# Interface edits in a minibinder against biotin carboxyl carrier protein

The target was the biotin carboxyl carrier protein of acetyl-CoA carboxylase from Oscillospiraceae. The site combined a helix near its N-terminus with several strands and loops, and a 93-residue helical minibinder met it mainly through binder helices 1 and 3. All structures and binding outcomes were predicted, with no experimental support.

Target sequence: MSEFTVSEIKELIKAVQESKIAGLVYETQEFKLKIDGKKEKILQSAASAPMQQAPVVVAATAASQGDGGAEVSVSSSAQDASKLITSPIVGTYYNSPAPDQEPFVEVGQHVGKGDVVFIIESMKVMNEVPSEFSGTVAEILVQNGQAVEFGQPILRLE

Starting binder: DSEMERVRRYARELVEDYEENIRLMKKAIERRGGGEAAERLIEFLERLLREMKEEFDEILREYPDPEEVRRRIQLVFILKNIKYYGESRKFLQ

The predicted pose of the binder on its target:
């Protein structure tokens, strides 16, 4: 089994960076290669921390939940269903990094922009797909192991 | 089957997989209405395929060791896949 040289590994890392992909996995019976794309070190997730327990803006709770049933038409702006995450390539959808691992996301889960939310396997390469939006997963439109086409909707966020 | 013949078959299979993927990509893009940006994407993907074929042929001519040839083929294939995925994703954004 031949291992890639340091120079070849650097070339692969550079290609991942230049293509601005979130990451890839290439696995054979002889070796496994995993390269993560670099995120600029952002600690913004701390801002989502509970220090905003002032919360009640979360009141969000009351306002949205109280209105949800009564005002179908009024919540149109909050229901921008155009937040679709689509498949960027032809391949096979997988909801987790490996068959025995938990899914990246589930319905009802909040995701941030840039979070890896699924994999599309194409030409033996596992391509990690990041969310283009922050939001809550409202629907998963495909099943694990399903063949998907370029541009096919996979997740709907709200 | 010599080990080099197995490596040549492996390279051919990678090319065939890539060609099929481009064919399916073209069909999906045609359903989306095409356009100049879509034509440029397809042109880019086809150029990657031609480059991959040329680089595979060069490797097969230049190196006698089947293990080294296989490693170099794998490297080229992964590099083209990275660019393929990156450009396809960029088109959708």
């Amino acid at each position: 089994m031949s291992e890639f040289t340091v120079s070849e590994i650097k070339e692969l890392i550079k290609a991942v960076q230049e293509s601005k992909i979130a990451g890839l996995v290439y696995e054979t019976q002889e070796f496994k290669l995993k390269i993560d794309g670099k995120k600029e070190k952002i600690l913004q997730s701390a801002a989502s921390a509970p220090m905003q327990q002032a919360p009640v803006v979360v009141a969000a709770t009351a306002a949205s939940q109280g209105d949800g049933g009564a005002e179908v038409s009024v919540s149109s702006s909050a229901q921008d269903a155009s937040k679709l995450i689509t498949s960027p390539i032809v391949g096979t959808y997988y909801n987790s990094p490996a068959p025995d691992q938990e899914p990246f996301v589930e319905v009802g889960q909040h995701v941030g922009k840039g979070d890896v939310v699924f994999i599309i396997e194409s030409m033996k390469v596992m391509n990690e797909v990041p969310s283009e939006f922050s939001g809550t997963v409202a629907e998963i439109l495909v099943q694990n192991g399903q063949a998907v086409e370029f541009g096919q909707p996979i997740l709907r966020l709200e | 089957d010599s080990e080099m013949e197995r490596v040549r078959r492996y390279a051919r299979e990678l090319v065939e997989d890539y060609e099929e993927n481009i064919r399916l990509m073209k069909k999906a893009i045609e359903r989306r209405g095409g356009g100049e940006a879509a034509e440029r994407l397809i042109e880019f993907l086809e150029r990657l395929l031609r480059e991959m074929k040329e680089e595979f042929d060069e490797i097969l001519r230049e190196y006698p060791d089947p293990e080294e040839v296989r490693r170099r083929i794998q490297l080229v294939f992964i590099l083209k896949n990275i660019k393929y995925y990156g450009e396809s994703r960029k088109f959708l954004q």

Each variant was built on and compared with the best design so far, termed the reference. Edited positions are always the binder's.

## Along binder helix 3

R71->E replaced an arginine that lay against target S2 and F4 and formed a salt bridge with target E8. Predicted affinity declined from the reference. The glutamate touched only target S2, with a hydrogen bond. Trading a complementary charge for a like one near target E8 probably cost more than that bond returned.

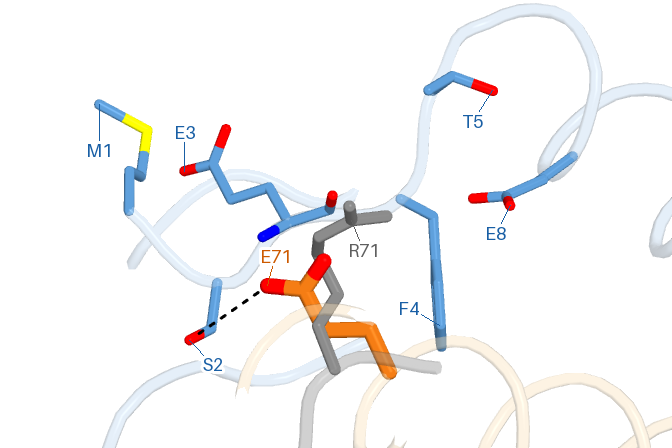
R71->E near target S2, F4 and E8, with the old side chain gray, the new one orange and target residues blue. In every panel, a dashed line is a polar contact in that particular model; the description keeps to bonds found in a majority of the models.

Y85->K removed a ring that contacted target I21, P88, I89 and N127, and a hydrogen bond to the target E128 backbone. The variant was a far weaker predicted binder. Lysine kept target I89 and hydrogen-bonded to N127 but lost the rest, and its charge likely suited this mostly nonpolar patch poorly.

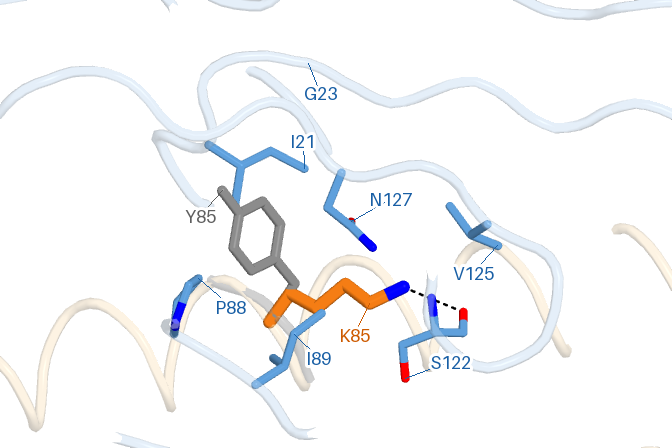
Y85->K with target I21, P88, I89 and N127.

R31->W + L79->W altered a salt bridge to target E149 and a leucine resting on target E11 and L12. Computationally, this variant bound less favorably than the reference. Binder W31 found no steady partner, while W79 lay on target L12 and A15. Either the lost bridge or the added bulk could have been responsible.

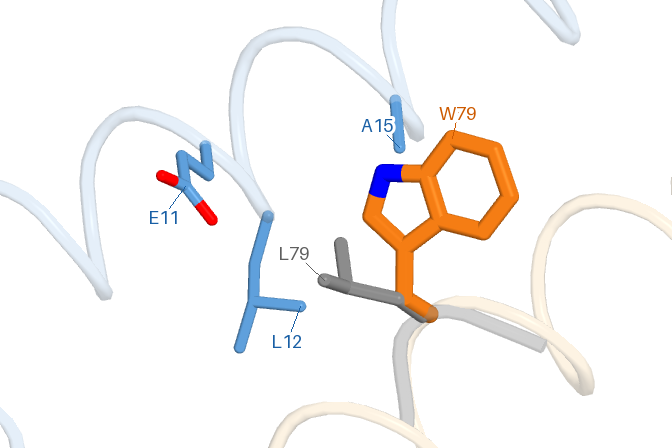
L79->W with target E11, L12 and A15.

## Around target M123

Y18->F removed the hydroxyl from a ring lying on target M123. Predicted binding improved, and the variant became the reference. Phenylalanine kept that contact; binder M25 gained target V90, while binder N21 lost its hydrogen bond to that residue's backbone. A wholly nonpolar ring may suit the methionine better, although the contacts gave no clear explanation.

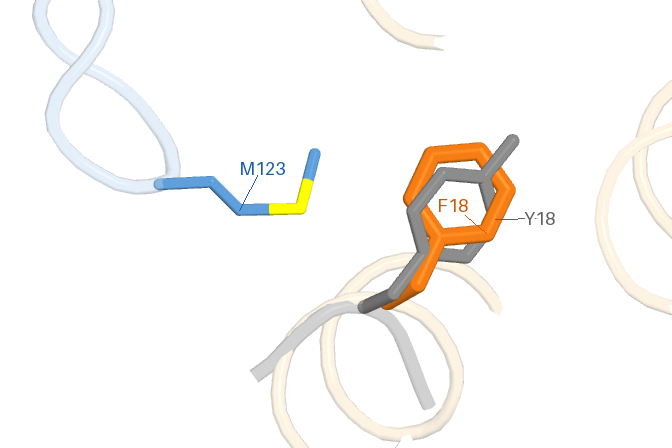
Y18->F beside target M123.

Q74->E + N81->F changed residues that touched target F4 and V125, respectively. The modelled complex was about as tight as the reference, and neither edit was retained. Binder E74 added target Y26, and F81 spread over target S122, M123, V125 and N127. A gain from the ring may have been offset by placing a charge among aromatic residues, but neither edit was tested alone.

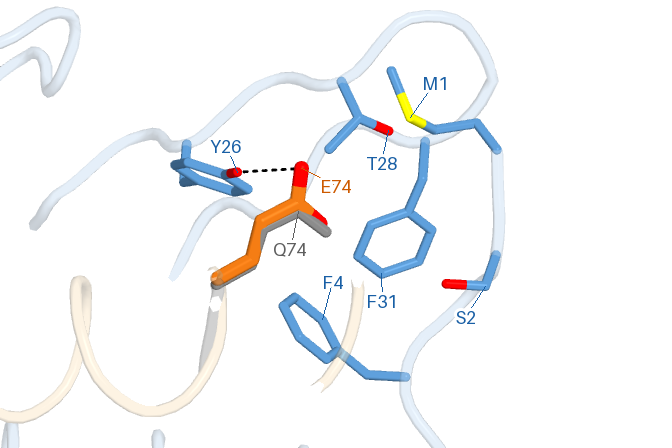
Q74->E with target F4, Y26 and F31.

N81->F + Y85->V again replaced the asparagine on target V125, along with the tyrosine spanning target I21, P88, I89, N127 and the E128 backbone. Predicted affinity rose, and both edits were carried forward. Binder F81 covered target I89, S122, M123 and V125, while V85 retained target I21, I89 and N127. The positions lie one helical turn apart, so the compact valine may have made room for the new ring while staying nonpolar, unlike the earlier lysine. Their separate contributions remained unknown.

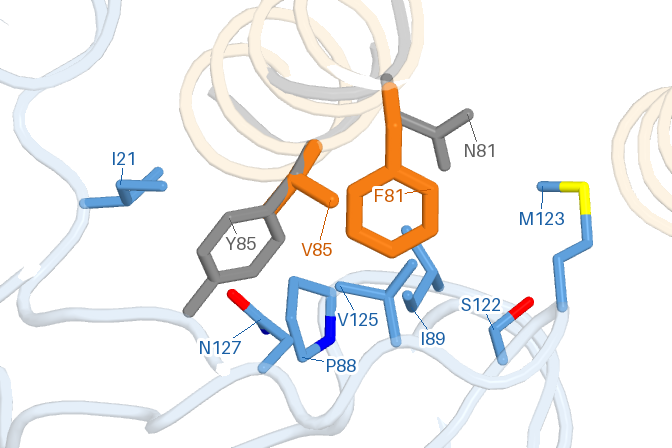
N81->F + Y85->V with target I21, I89, S122, M123, V125 and N127.

## Toward the target's N-terminal helix and strands

D17->V + L79->M changed an aspartate on target M123 and the leucine on target E11 and L12. The variant was a weaker predicted binder than the reference. Valine kept target M123, whereas methionine, like tryptophan before it, exchanged target E11 for A15. Leucine may fit this helix best, but both of its replacements came with a second edit.

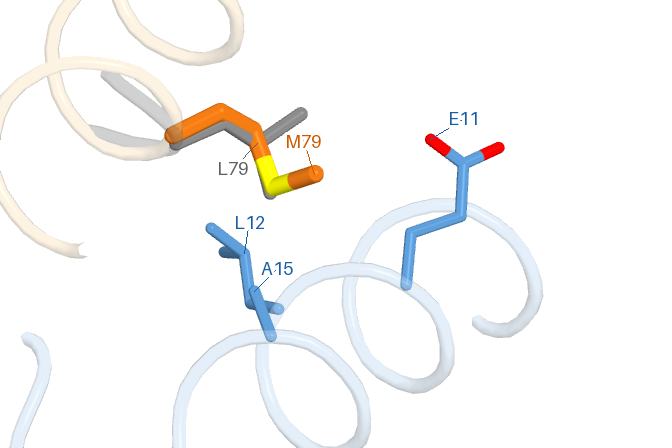
L79->M with target E11, L12 and A15.

L75->N + F77->L replaced a leucine on target F4, E8 and L12 and a phenylalanine on target Y26, M123 and V125. Computed binding compared unfavorably with the reference. Binder N75 kept only target F4, and L77 only target M123. Reduced nonpolar coverage was the likely cause, though it could not be assigned to one edit.

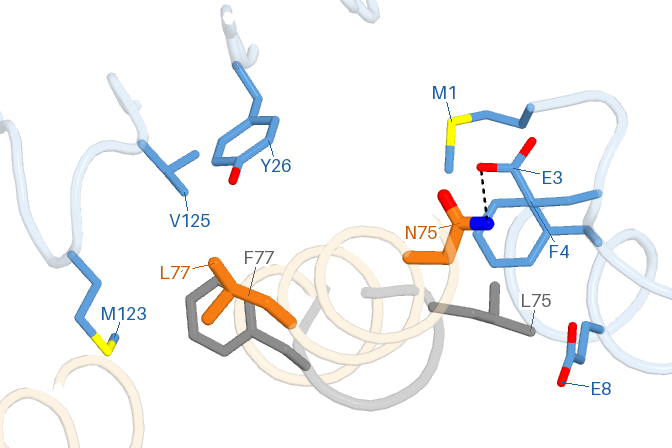
L75->N + F77->L with target F4, E8, Y26, M123 and V125.

E67->R reversed the charge of a residue hydrogen-bonded to the backbone of target M1. Predicted binding was essentially unchanged, and the reference stood. Arginine only grazed target M1 and S2, suggesting that this peripheral bond contributed little.

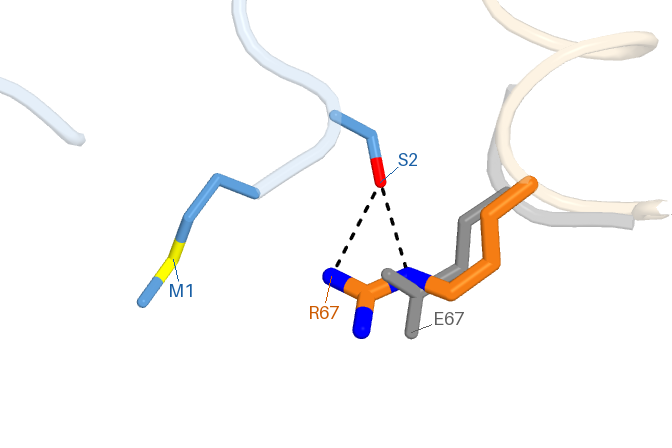
E67->R near target M1 and S2.

I78->W enlarged a side chain nestled among target F4, L12, Y26 and L33. The modelled complex became weaker. Tryptophan kept all these partners and added target F31, but neighboring binder F77 lost target Y26. The bulky ring probably crowded an already filled pocket.

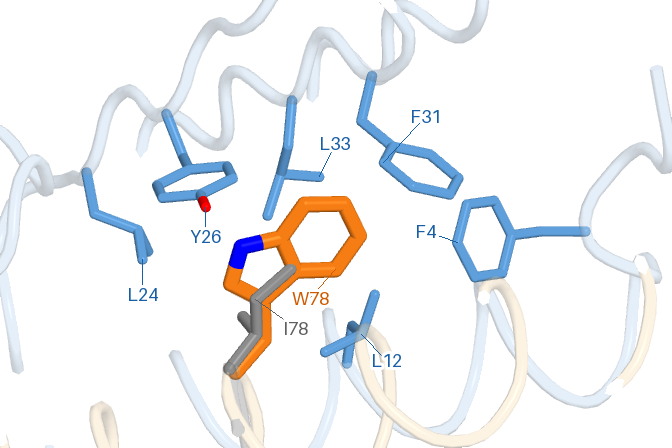
I78->W among target F4, L12, Y26, F31 and L33.

## The target F150 loop and other patches

R32->Y + F81->T changed an arginine lying on target F150 and the ring covering target I89, S122, M123 and V125. Predicted affinity fell sharply from the reference. Tyrosine preserved the contact with target F150, whereas threonine reached only target V125. This pointed to the lost ring as the likelier cause, without isolating it.

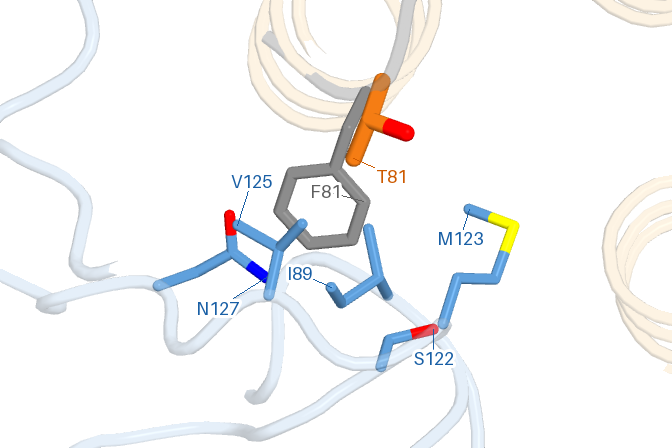
F81->T with target I89, S122, M123 and V125.

I78->M + L92->F replaced the isoleucine among target F4, L12, Y26 and L33 and a leucine on target F150 and G151. The variant was a comparable predicted binder and was not adopted. Methionine touched target Y26 and V125, and phenylalanine kept the leucine's partners. Both positions seemed to tolerate these nonpolar substitutes, unless opposing effects cancelled.

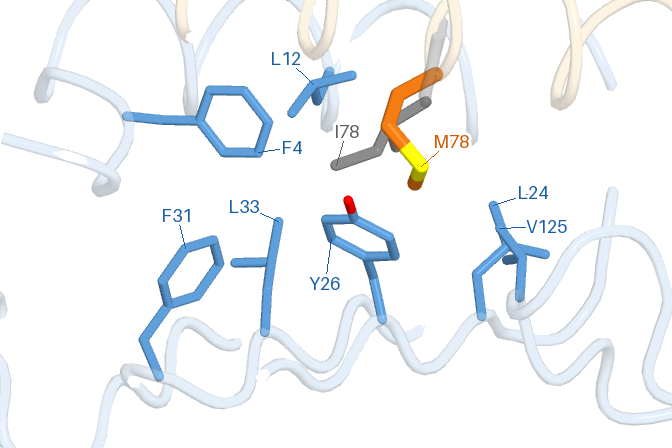
I78->M with target F4, L12, Y26, L33 and V125.

R31->H + L41->A changed the salt-bridge partner of target E149 and a helix 2 leucine touching target F150. Computationally, the variant bound much like the reference, which was kept. Neither new residue held a steady target contact. The bridge thus appeared dispensable, which shifted suspicion for the earlier R31->W + L79->W decline toward the tryptophans themselves.

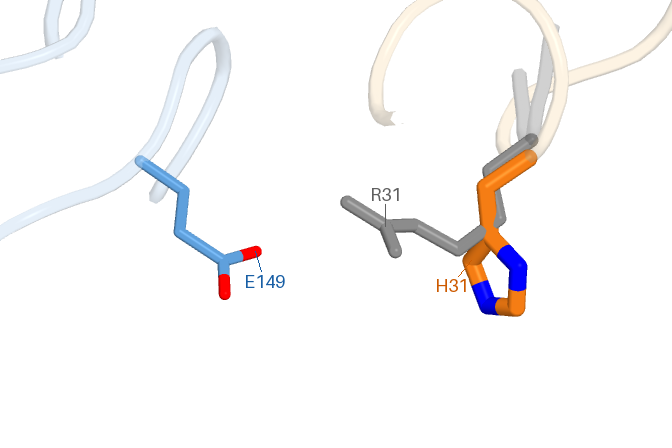
R31->H near target E149.

Y10->F + R89->Q altered a tyrosine hydrogen-bonded to target Y26 and an arginine that lay on target P88 and P130 and formed a salt bridge with E132. Predicted binding improved, making this variant the reference. Binder F10 scarcely reached target Y26, which now hydrogen-bonded to binder Q74, and binder Q89 bonded to the backbone of target K20. The rearranged polar contacts may have fitted better, but neither edit could be credited alone.

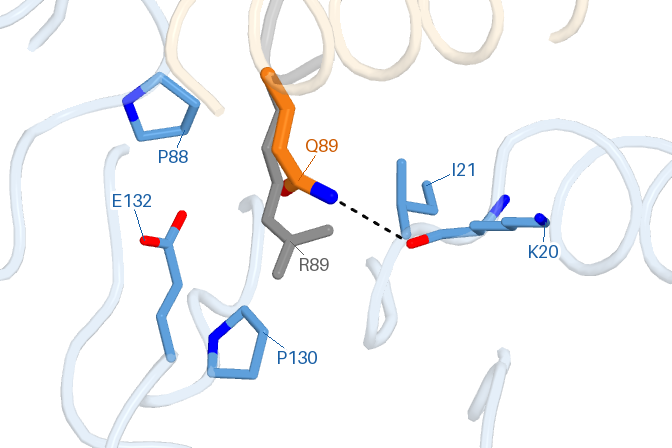
R89->Q with target K20, P88, P130 and E132.

## The middle of binder helix 3

L75->H + I82->K replaced the leucine on target F4, E8 and L12 and an isoleucine enclosed by target A15, V16, I21 and L24. The modelled complex was far weaker. Histidine kept the leucine's partners and added hydrogen bonds to target E11 and the E8 backbone, whereas lysine lost target A15 and I21. A charge in that nonpolar pocket was the most plausible cause, though histidine may have contributed.

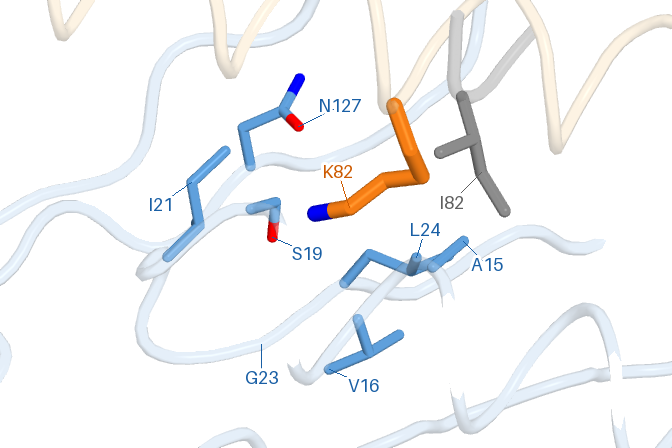
I82->K among target A15, V16, I21 and L24.

L75->E + F81->Y changed the same leucine and the ring on target I89, S122, M123 and V125. Predicted affinity dropped below the reference. Glutamate lost target L12 and sat close to the like charges of target E8 and E11. Tyrosine lost target I89 but hydrogen-bonded to target N127 and the S122 backbone. Charge repulsion was a likely cause, leaving the hydroxyl's effect unresolved.

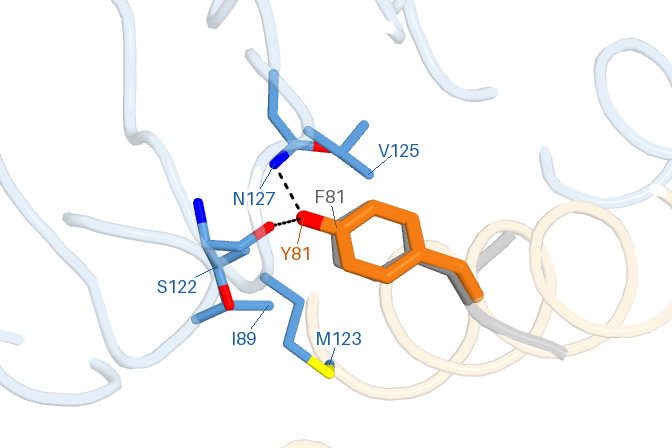
F81->Y with target I89, S122, M123, V125 and N127.

Q74->V replaced a glutamine that touched target F4 and Y26 and hydrogen-bonded to the latter. The variant was a comparable predicted binder and was not retained. Valine lay against target Y26 and F31, so nonpolar contact apparently compensated for the lost bond.

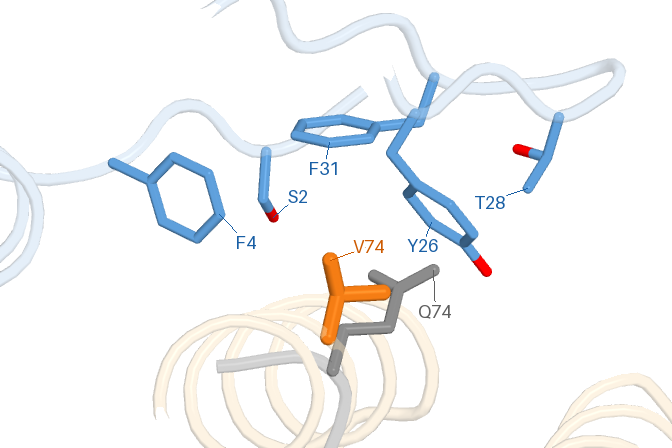
Q74->V with target F4, Y26 and F31.

## The whole interface

The best design carried Y10->F + Y18->F + N81->F + Y85->V + R89->Q. It was predicted to bind far better than the starting binder, with a confidently modelled interface.

Final binder: DSEMERVRRFARELVEDFEENIRLMKKAIERRGGGEAAERLIEFLERLLREMKEEFDEILREYPDPEEVRRRIQLVFILKFIKYVGESQKFLQ

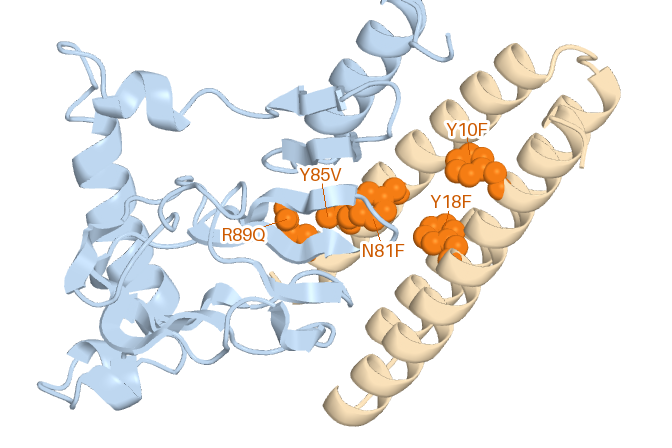
The final complex, with the target pale blue, the binder pale orange and side chains differing from the start shown as orange spheres.

The predictions favored a largely nonpolar face on binder helix 3: leucine at 75 and 79 against the target helix, a medium-sized nonpolar residue at 78, and isoleucine at 82 in the pocket lined by target V16, I21 and L24. Around target I89, M123 and V125, they favored phenylalanine at binder 18, 77 and 81, with valine at 85 beside the last. Much of this evidence came from paired edits, as did the preference for binder F10 with Q89. Binder M25, A28, I29, F91 and L92 covered target F150, though this patch was little tested.

Among charged contacts, the predictions favored keeping binder R71 opposite target E8, while binder positions 31, 67 and 74 appeared more tolerant. They disfavored acidic residues near target E8 and E11, polar residues at binder 75, lysine at 82 or 85, a small side chain at 81, and tryptophan at 78 and possibly 79.